The chemical problem at this site was to cover a largely nonpolar patch while accommodating the charges around it. The target was the beta-barrel assembly machine subunit BamC from Aidingimonas, possibly a single domain of it. It presented an alanine-rich helix beside a strand bearing valines, with aspartate and arginine side chains nearby.

Target sequence: MKGRFLIPSMLLMLAVTGCTTTPLPEQPRAQVMAVDAGAALQEAALMFADKGYVVRYADADLGRIDAERIGRPAYRVRLEVVEQGDRVLVSFSGRRGSQPIDPVSFDPLLAELQARLGRSP

Starting nanobody sequence: QVQLAETGGGLVQPGGARTLSCAASESGFLYIPMGWYRQAPGKPRELVAEINHRGKAVYGDSLKGRFTISRDNAANTVNLQMNNLAPEDTALYYCNALAFSRGSLGLYWGQGTQVTVSS

In silico complex, binder last:
């Protein structure tokens, strides 16, 4: 029986990047609504404008609006609308400065959007 | 495609006044807000003013009440009256608008108009 030399596997150190900073994730406040995605986006844009938000980004194909209330720190809100068959999932998330906003803080915006869309209880 | 055309830029002496105007090209859209931003060399773009379709305005913090935004909904035009201009107001001024039509929602930008305040 011939012995074989086992070459120890060299530990491949992929020292790619040193430090990466991972921001705290935003947690969404979401609800399913029985409305058209275009209607939800339009009413959300109107709602943001009526409440003195400045819209920073809007894209109907992505179903996304980014809005900001000017301040120190800035209050930044993202609305997302995702089609789910004959319904949409509407979600709010955001940051106050660098801090994620507690999802329950979006309840007033969510409730007002529902009221504007005239949804059933 | 919505296009925004700014006018009214140019050279102004300190303490002077100027009105910027911006017109949207498409009449079939609802322009929910229209507004003005500015960018000085080496600085981030900042809000100057925004006015919604109901006439409610929001102003940037740096204006010290010297600027007034207004809009004409029939003409889809937004104006910025700038008073008591100072060298720190020198910037490229951009019009923007959030426009909606038949499920199409988009934020549009003009090319910008230069305002230069120098003696």
């Amino acid at each position: 029986m011939k012995g074989r030399f086992l070459i120890p596997s060299m530990l491949l150190m992929l020292a790619v990047t040193g430090c990466t900073t991972t921001p705290l994730p935003e947690q969404p406040r979401a609800q399913v609504m029985a409305v058209d995605a275009g209607a939800a986006l339009q009413e959300a844009a109107l709602m943001f404008a009526d409440k003195g938000y400045v819209v920073r980004y809007a894209d109907a194909d992505l179903g996304r609006i980014d809005a900001e209330r000017i301040g120190r720190p800035a209050y930044r809100v993202r609305l997302e609308v995702v089609e789910q068959g004959d319904r949409v999932l509407v979600s709010f998330s955001g940051r106050r400065g660098s801090q994620p906003i507690d999802p329950v803080s979006f309840d007033p915006l969510l409730a007002e959007l529902q009221a504007r869309l005239g949804r059933s209880p | 495609q919505v296009q925004l055309a700014e006018t009214g830029g140019g050279l102004v002496q300190p303490g002077g006044a100027r009105t910027l105007s911006c017109a949207a090209s498409e009449s079939g859209f609802l322009y929910i807000p229209m507004g003005w931003y500015r960018q000085a060399p080496g600085k981030p773009r900042e809000l100057v003013a925004e006015i919604n379709h109901r006439g409610k305005a929001v102003y940037g913090d740096s204006l010290k009440g010297r600027f007034t935004i207004s809009r004409d909904n029939a003409a889809n035009t937004v104006n910025l009256q700038m008073n008591n201009l100072a060298p720190e107001d020198t910037a490229l001024y951009y019009c923007n608008a959030l426009a909606f039509s038949r499920g199409s929602l988009g934020l549009y930008w003009g090319q910008g108009t230069q305002v230069t305040v120098s003696s």

All structures and effects on binding described here came from computation, not experiment. Residues are numbered sequentially along each chain, not by an antibody scheme. Each round made one substitution in the parent sequence, meaning the best design up to that point.

Round 1 put tyrosine in place of Asn52 in the binder's CDR2, where the asparagine lay against target Ala49 and hydrogen-bonded to its backbone. The modeled complex suggested much looser binding than for the parent sequence. No reliable pose emerged, but a bulky ring probably could not reproduce the short amide's close approach to the helix.

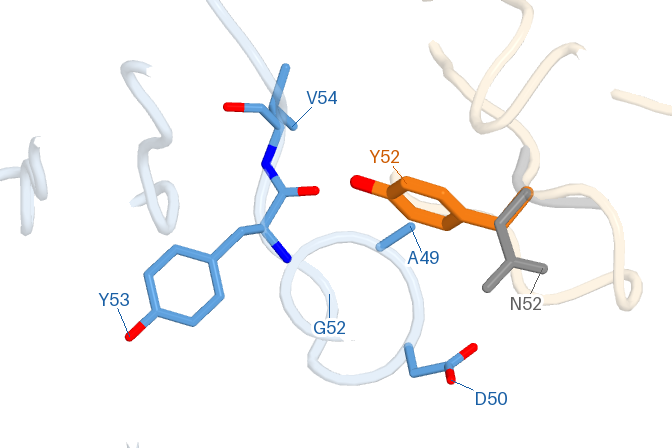
Tyrosine in place of Asn52, overlaid on the parent's pose near target Ala49, Asp50 and Val54, with the old side chain gray, the new one orange and target residues blue. Only one of the repeated predictions is pictured each time, with dashes for its possible hydrogen bonds; the text counts only contacts that most of the models share.

Round 2 put phenylalanine in place of Ile32, a CDR1 residue resting on Ala45 and Leu46 of the target helix. This binder was predicted to engage the target far less tightly than the parent did. Its placement was uncertain, though the rigid ring may have been too large for the space against the helix.

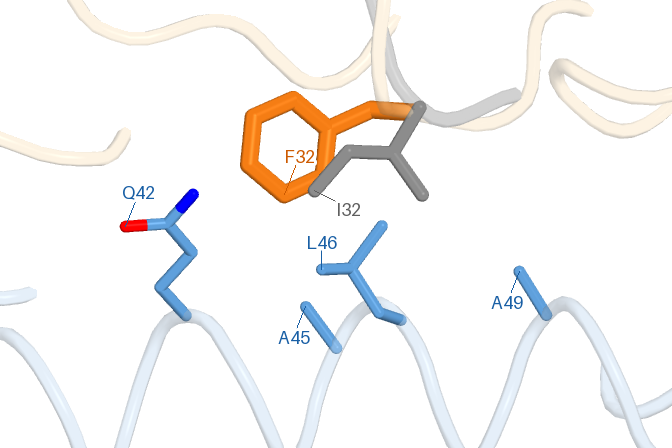
Phenylalanine in place of Ile32, overlaid on the parent's pose near target Ala45 and Leu46.

Round 3 tried asparagine in place of Val58, which sat in CDR2 against Gly52 of a target loop. The computed association was weaker than the parent's, and the variant had no dependable pose. An amide is similar in size to valine but costs more to strip of water, which plausibly suited this contact poorly.

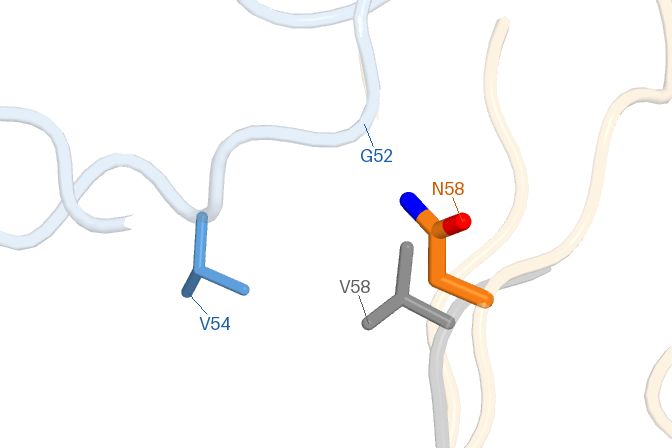
Asparagine in place of Val58, with target Gly52 and Val54.

Round 4 introduced glutamate in place of Leu98, the CDR3 residue lying on Val55 of the target strand. Modeling suggested that this greatly loosened binding. The geometry was left unresolved, but burying a carboxylate against valine would be expected to carry a heavy penalty.

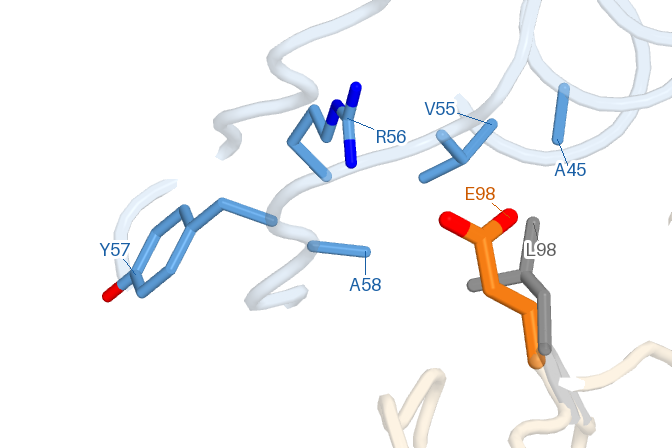
Glutamate in place of Leu98, overlaid on the parent's pose near target Val55 and Arg56.

Round 5 placed tyrosine at the position of Leu105, which reached from CDR3 to target Ala45, Ala58 and Ile65. The resulting binder was expected to hold the target less tightly than the parent. Without a trustworthy pose, crowding by the larger ring remained only a possible explanation.

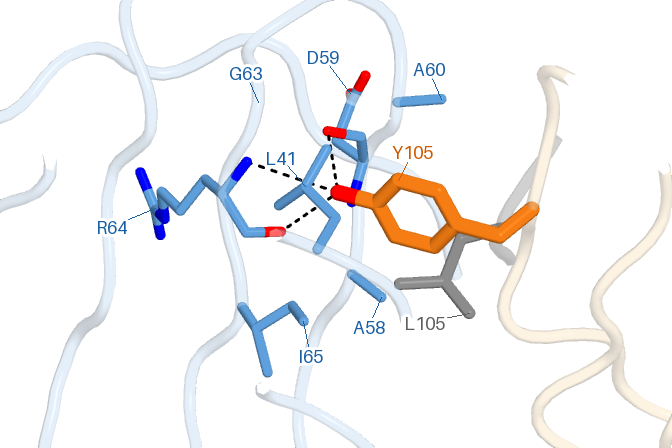
Tyrosine in place of Leu105, with target Leu41, Ala58, Ala60 and Ile65.

Round 6 tried isoleucine in place of the same Leu105, between target Ala45, Ala58 and Ile65. Predicted binding was about as strong as before, and the parent was retained. The isoleucine touched target Ala60 instead, while binder Arg54 stopped packing against target Asp50. One nonpolar contact apparently stood in for the others in this background.

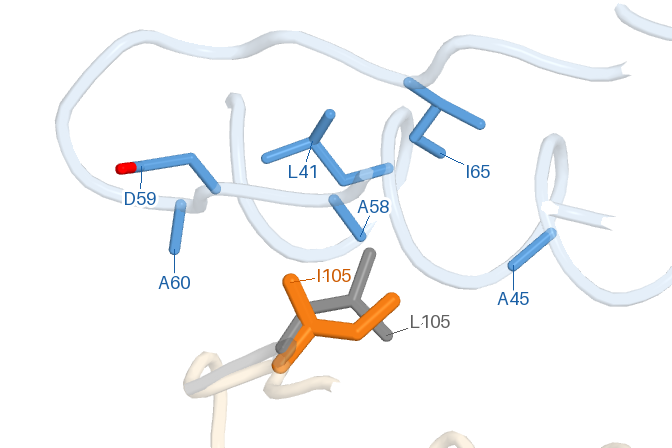
Isoleucine in place of Leu105, with target Ala45, Ala58, Ala60 and Ile65.

Round 7 put proline in place of Ile32, the binder's contact with target Ala45 and Leu46. The model pointed to much looser binding and gave no firm pose. Proline has less reach and restricts the backbone, and either property could have disturbed the fit of CDR1.

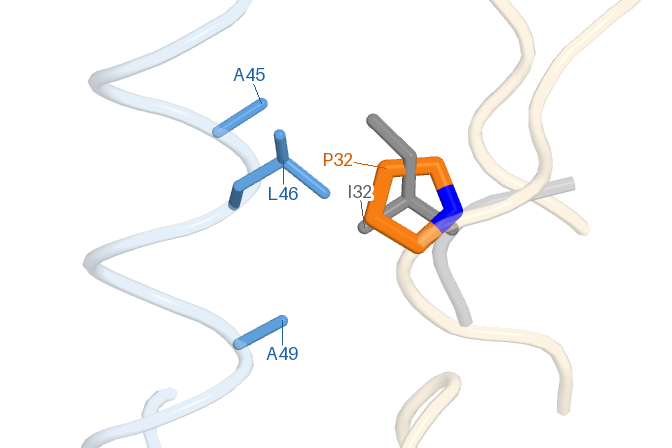
Proline in place of Ile32, overlaid with target Ala45, Leu46 and Ala49.

Round 8 tested leucine in place of Ile32, again facing target Ala45 and Leu46. This binder was predicted to engage less tightly than the parent, and it could not be positioned with confidence. Since the two residues are isomers, the result suggested that the location of the branch mattered as well as hydrophobicity.

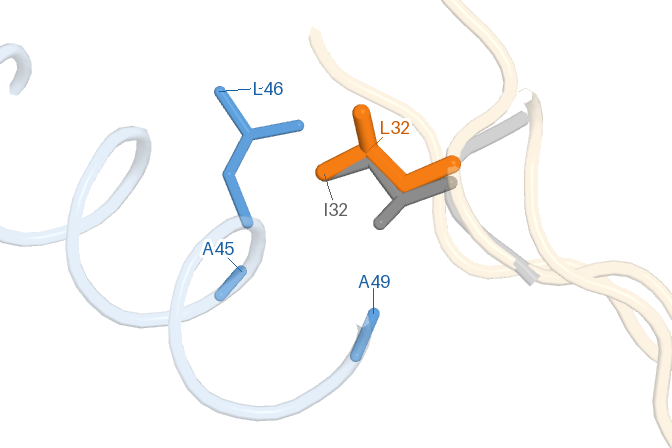
Leucine in place of Ile32, with target Ala45, Leu46 and Ala49.

Round 9 put glycine in place of Lys56, a CDR2 residue hydrogen-bonded to the backbone of target Asp50. The computed association was about as strong as the parent's, and the lysine stayed. Glycine made no persistent contact, so the hydrogen bond seemed dispensable, perhaps because water could satisfy the same groups.

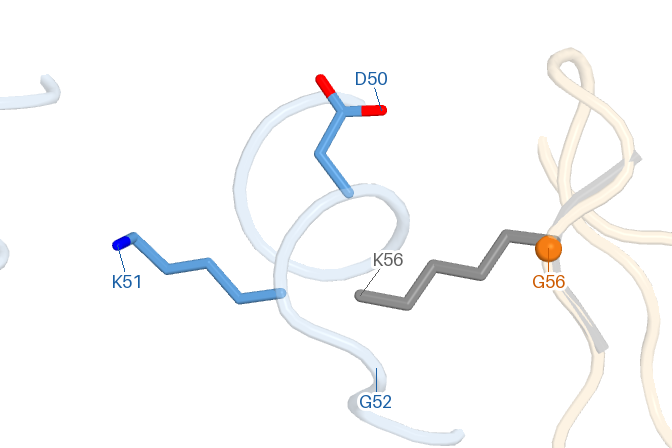
Glycine in place of Lys56, with target Asp50, Lys51 and Gly52.

Round 10 introduced isoleucine in place of Val58, whose contact was target Gly52. The modeled complex suggested much tighter binding, and this variant became the parent sequence. Isoleucine kept the Gly52 contact and also reached target Val54. Its extra carbon probably extended the nonpolar coverage, consistent with the poorer showing of asparagine here.

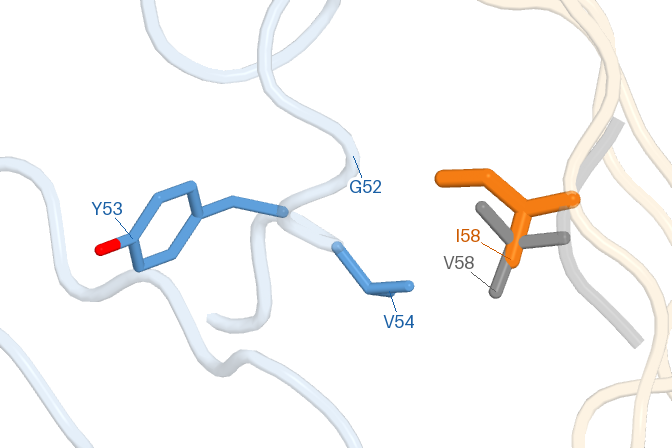
Isoleucine in place of Val58, with target Gly52, Tyr53 and Val54.

Round 11 put valine in place of Ile32, which spanned target Ala45 and Leu46. The binder was predicted to engage far less tightly than the new parent. Valine touched only Leu46, and two other contacts disappeared: binder His53 with target Leu46, and binder Leu105 with target Ala45. Keeping the branch near the backbone was apparently insufficient without isoleucine's length.

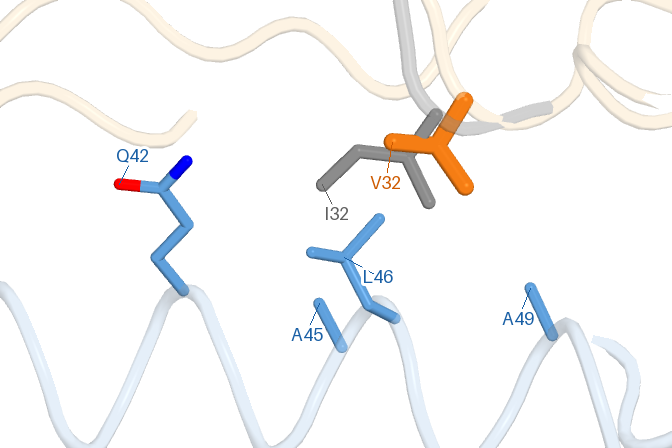
Valine in place of Ile32, with target Gln42, Ala45 and Leu46.

Round 12 returned to isoleucine in place of Leu105, which lay against target Ala45, Ala58 and Ile65, now with Ile58 in the binder. The computed association was weaker than the parent's. Ile105 touched target Ala58 and Ala60, while binder Glu50 and Ile58 both lost target Val54. A substitution that had been neutral may now have cost the contact gained in round 10.

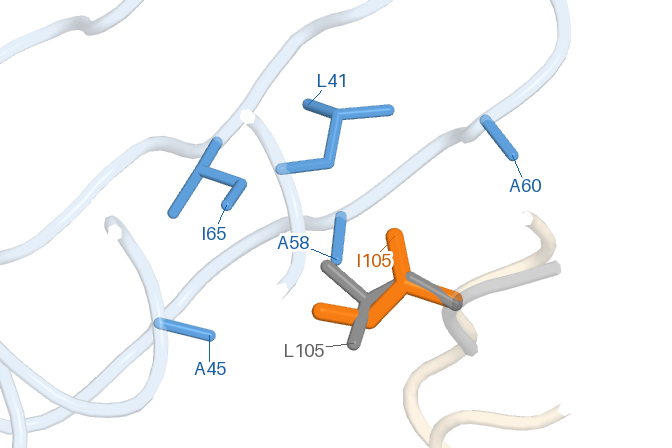
Isoleucine in place of Leu105, with target Leu41, Ala45, Ala58, Ala60 and Ile65.

Round 13 tried valine in place of Lys56, which in this parent only grazed target Asp50, Lys51 and Gly52. Modeling suggested looser binding. Valine formed no lasting contact, but neither had glycine, which was tolerated in the earlier parent. The contacts therefore did not explain the difference.

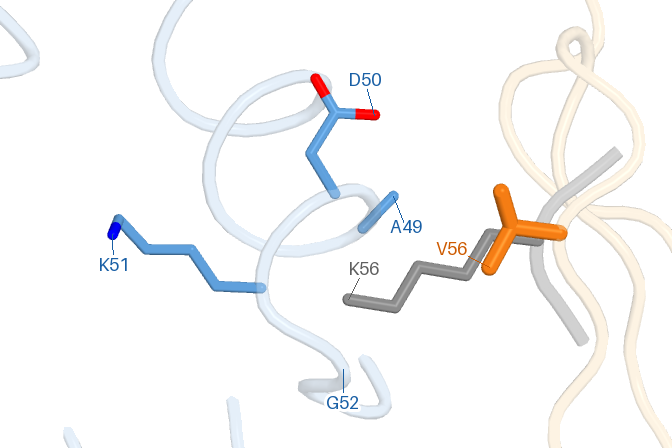
Valine in place of Lys56, with target Asp50, Lys51 and Gly52.

Round 14 put aspartate in place of Leu107, a CDR3 residue resting against Tyr57 on the target strand. This binder was expected to hold the target far less tightly than the parent, and no convincing pose was found. A short, charged side chain probably could not replace leucine's nonpolar cover of the strand.

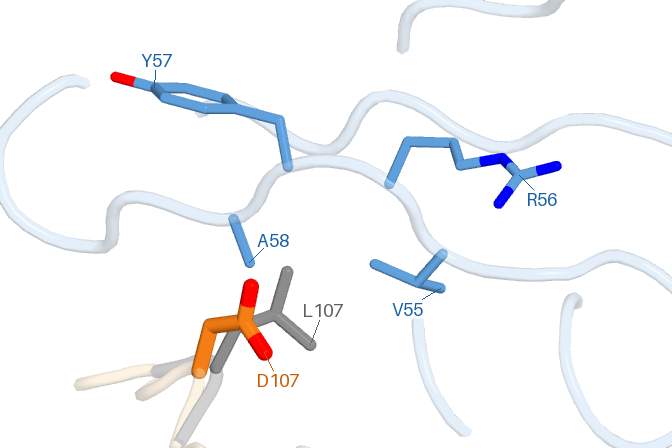
Aspartate in place of Leu107, overlaid on the parent's pose near target Arg56, Tyr57 and Ala58.

Round 15 put glycine in place of Leu105, removing the side chain that met target Ala45, Ala58 and Ile65. The predicted association was stronger, and the variant became the parent sequence. Gly105 formed a backbone-to-backbone hydrogen bond with target Ala60. Binder Leu98 and Phe100 gained contact with target Ala45, and binder Leu30 with target Gln42. Glycine may have let CDR3 settle differently, with its neighbors taking over the packing.

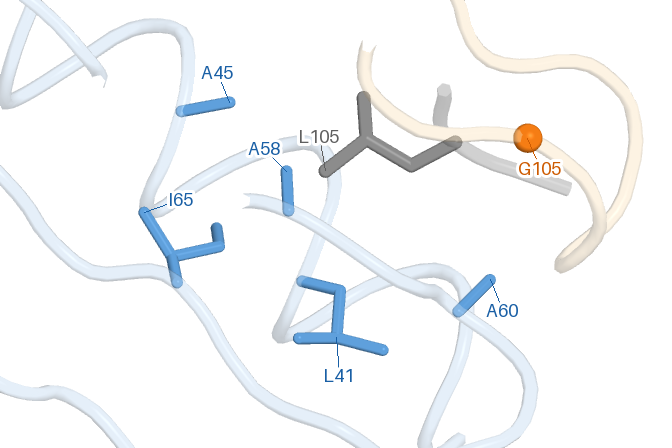
Glycine in place of Leu105, with target Ala45, Ala58, Ala60 and Ile65.

Round 16 retested proline in place of Ile32, over target Ala45 and Leu46, in this new background. The model again indicated much looser binding than for the parent. Proline nevertheless touched both residues, while binder Asn52 gained packing on target Ala49, and binder Phe100 on target Ala60 and Ile65. These contacts did not account for the loss, which may have reflected a poorer fit or a strained loop.

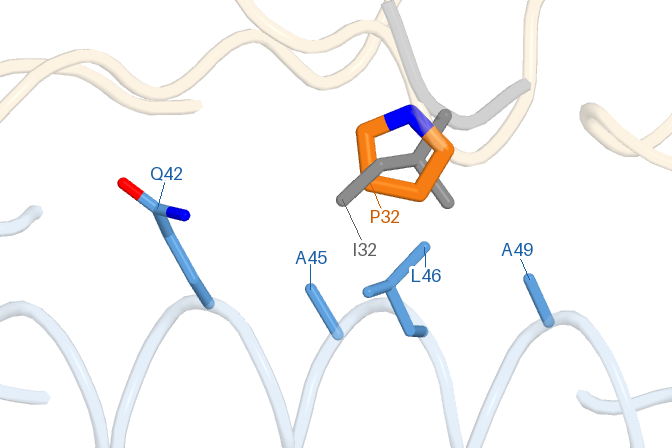
Proline in place of Ile32, with target Gln42, Ala45, Leu46 and Ala49.

Round 17 introduced leucine in place of Pro33, a CDR1 residue with no consistent target contact. This binder was predicted to engage more tightly, and it became the parent sequence. Leu33 lay against both Ala49 of the target helix and Val55 of the strand, and binder Phe100 gained target Ala60. The longer side chain probably filled unused nonpolar space between helix and strand.

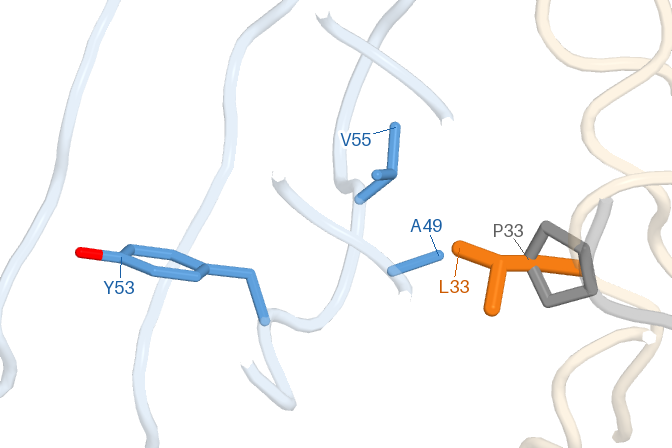
Leucine in place of Pro33, with target Ala49, Tyr53 and Val55.

Round 18 restored leucine in place of Gly105, whose backbone was hydrogen-bonded to that of target Ala60. The computed association was about as strong as the parent's, so glycine was kept. Leucine contacted target Leu41, Ala45 and Ile65. Binder Phe100 moved from target Ala45 and Ala60 to Gly38, and binder Leu30 lost target Gln42. With Leu33 present, the two arrangements seemed comparable, so glycine's advantage depended on context.

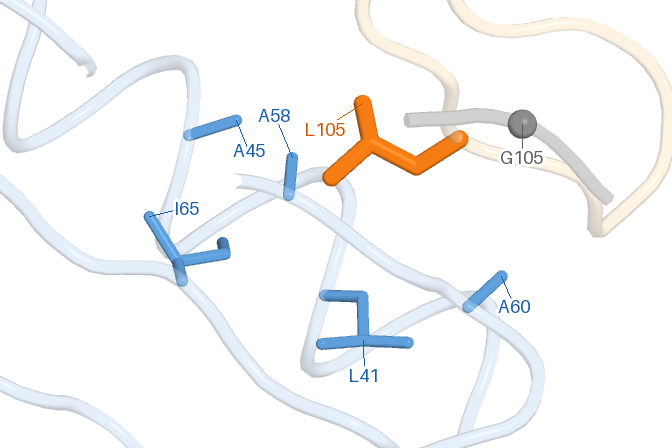
Leucine in place of Gly105, with target Leu41, Ala45, Ala60 and Ile65.

Round 19 put lysine in place of Leu98, which still rested on target Val55. Modeling suggested far looser binding than for the parent and yielded no reliable pose. With glutamate also disfavored here, the likely difficulty was placing a charge of either sign against a nonpolar surface.

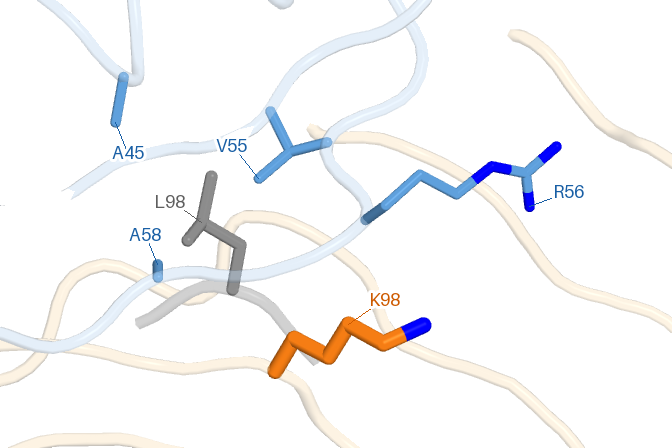
Lysine in place of Leu98, with target Ala45, Val55, Arg56 and Ala58.

The best design overall came from round 17 and carried leucine in place of Pro33, isoleucine in place of Val58 and glycine in place of Leu105. It was predicted to bind far more tightly than the starting nanobody, with a confidently modeled interface.

Final nanobody sequence: QVQLAETGGGLVQPGGARTLSCAASESGFLYILMGWYRQAPGKPRELVAEINHRGKAIYGDSLKGRFTISRDNAANTVNLQMNNLAPEDTALYYCNALAFSRGSGGLYWGQGTQVTVSS

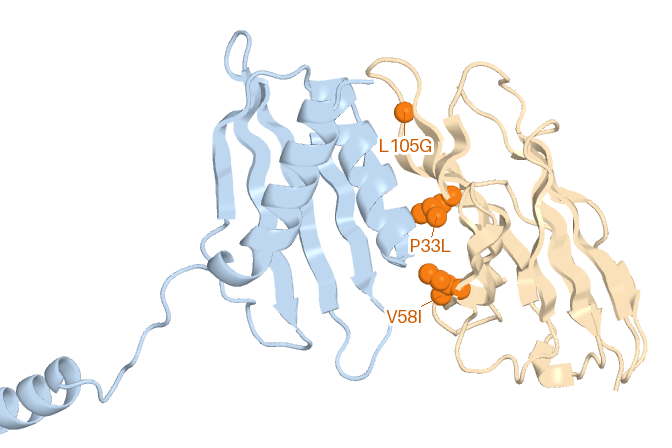
The whole final complex, with the target pale blue, the binder pale orange and the side chains that differ from the start as orange spheres.

Taken together, the predictions favored well-fitted aliphatic side chains across the target's helix and strand. Binder position 32 called for isoleucine over target Ala45 and Leu46, position 33 for leucine between Ala49 and Val55, and position 98 for leucine on Val55. Isoleucine was preferred at binder position 58 beside target Gly52, although its contact with Val54 did not persist in the final model. Binder Leu107 ended against target Arg56, with a backbone hydrogen bond to target Ala58. Binder position 105 accepted either glycine, bonding to the Ala60 backbone, or leucine, packing on the helix.

The main polar contact supported by a substitution was that of binder Asn52 with the backbone of target Ala49, whereas binder Lys56 could give way to glycine, though not to valine. The final model also had binder Arg54 in a salt bridge with target Asp50, Tyr37 hydrogen-bonded to target Arg56, Glu50 against target Val54, and Leu30 and Phe100 on the target helix, but none of these was varied. The predictions argued against charge at binder position 98, aspartate at 107, asparagine at 58, aromatic rings at 32, 52 and 105, and even close relatives of isoleucine at 32.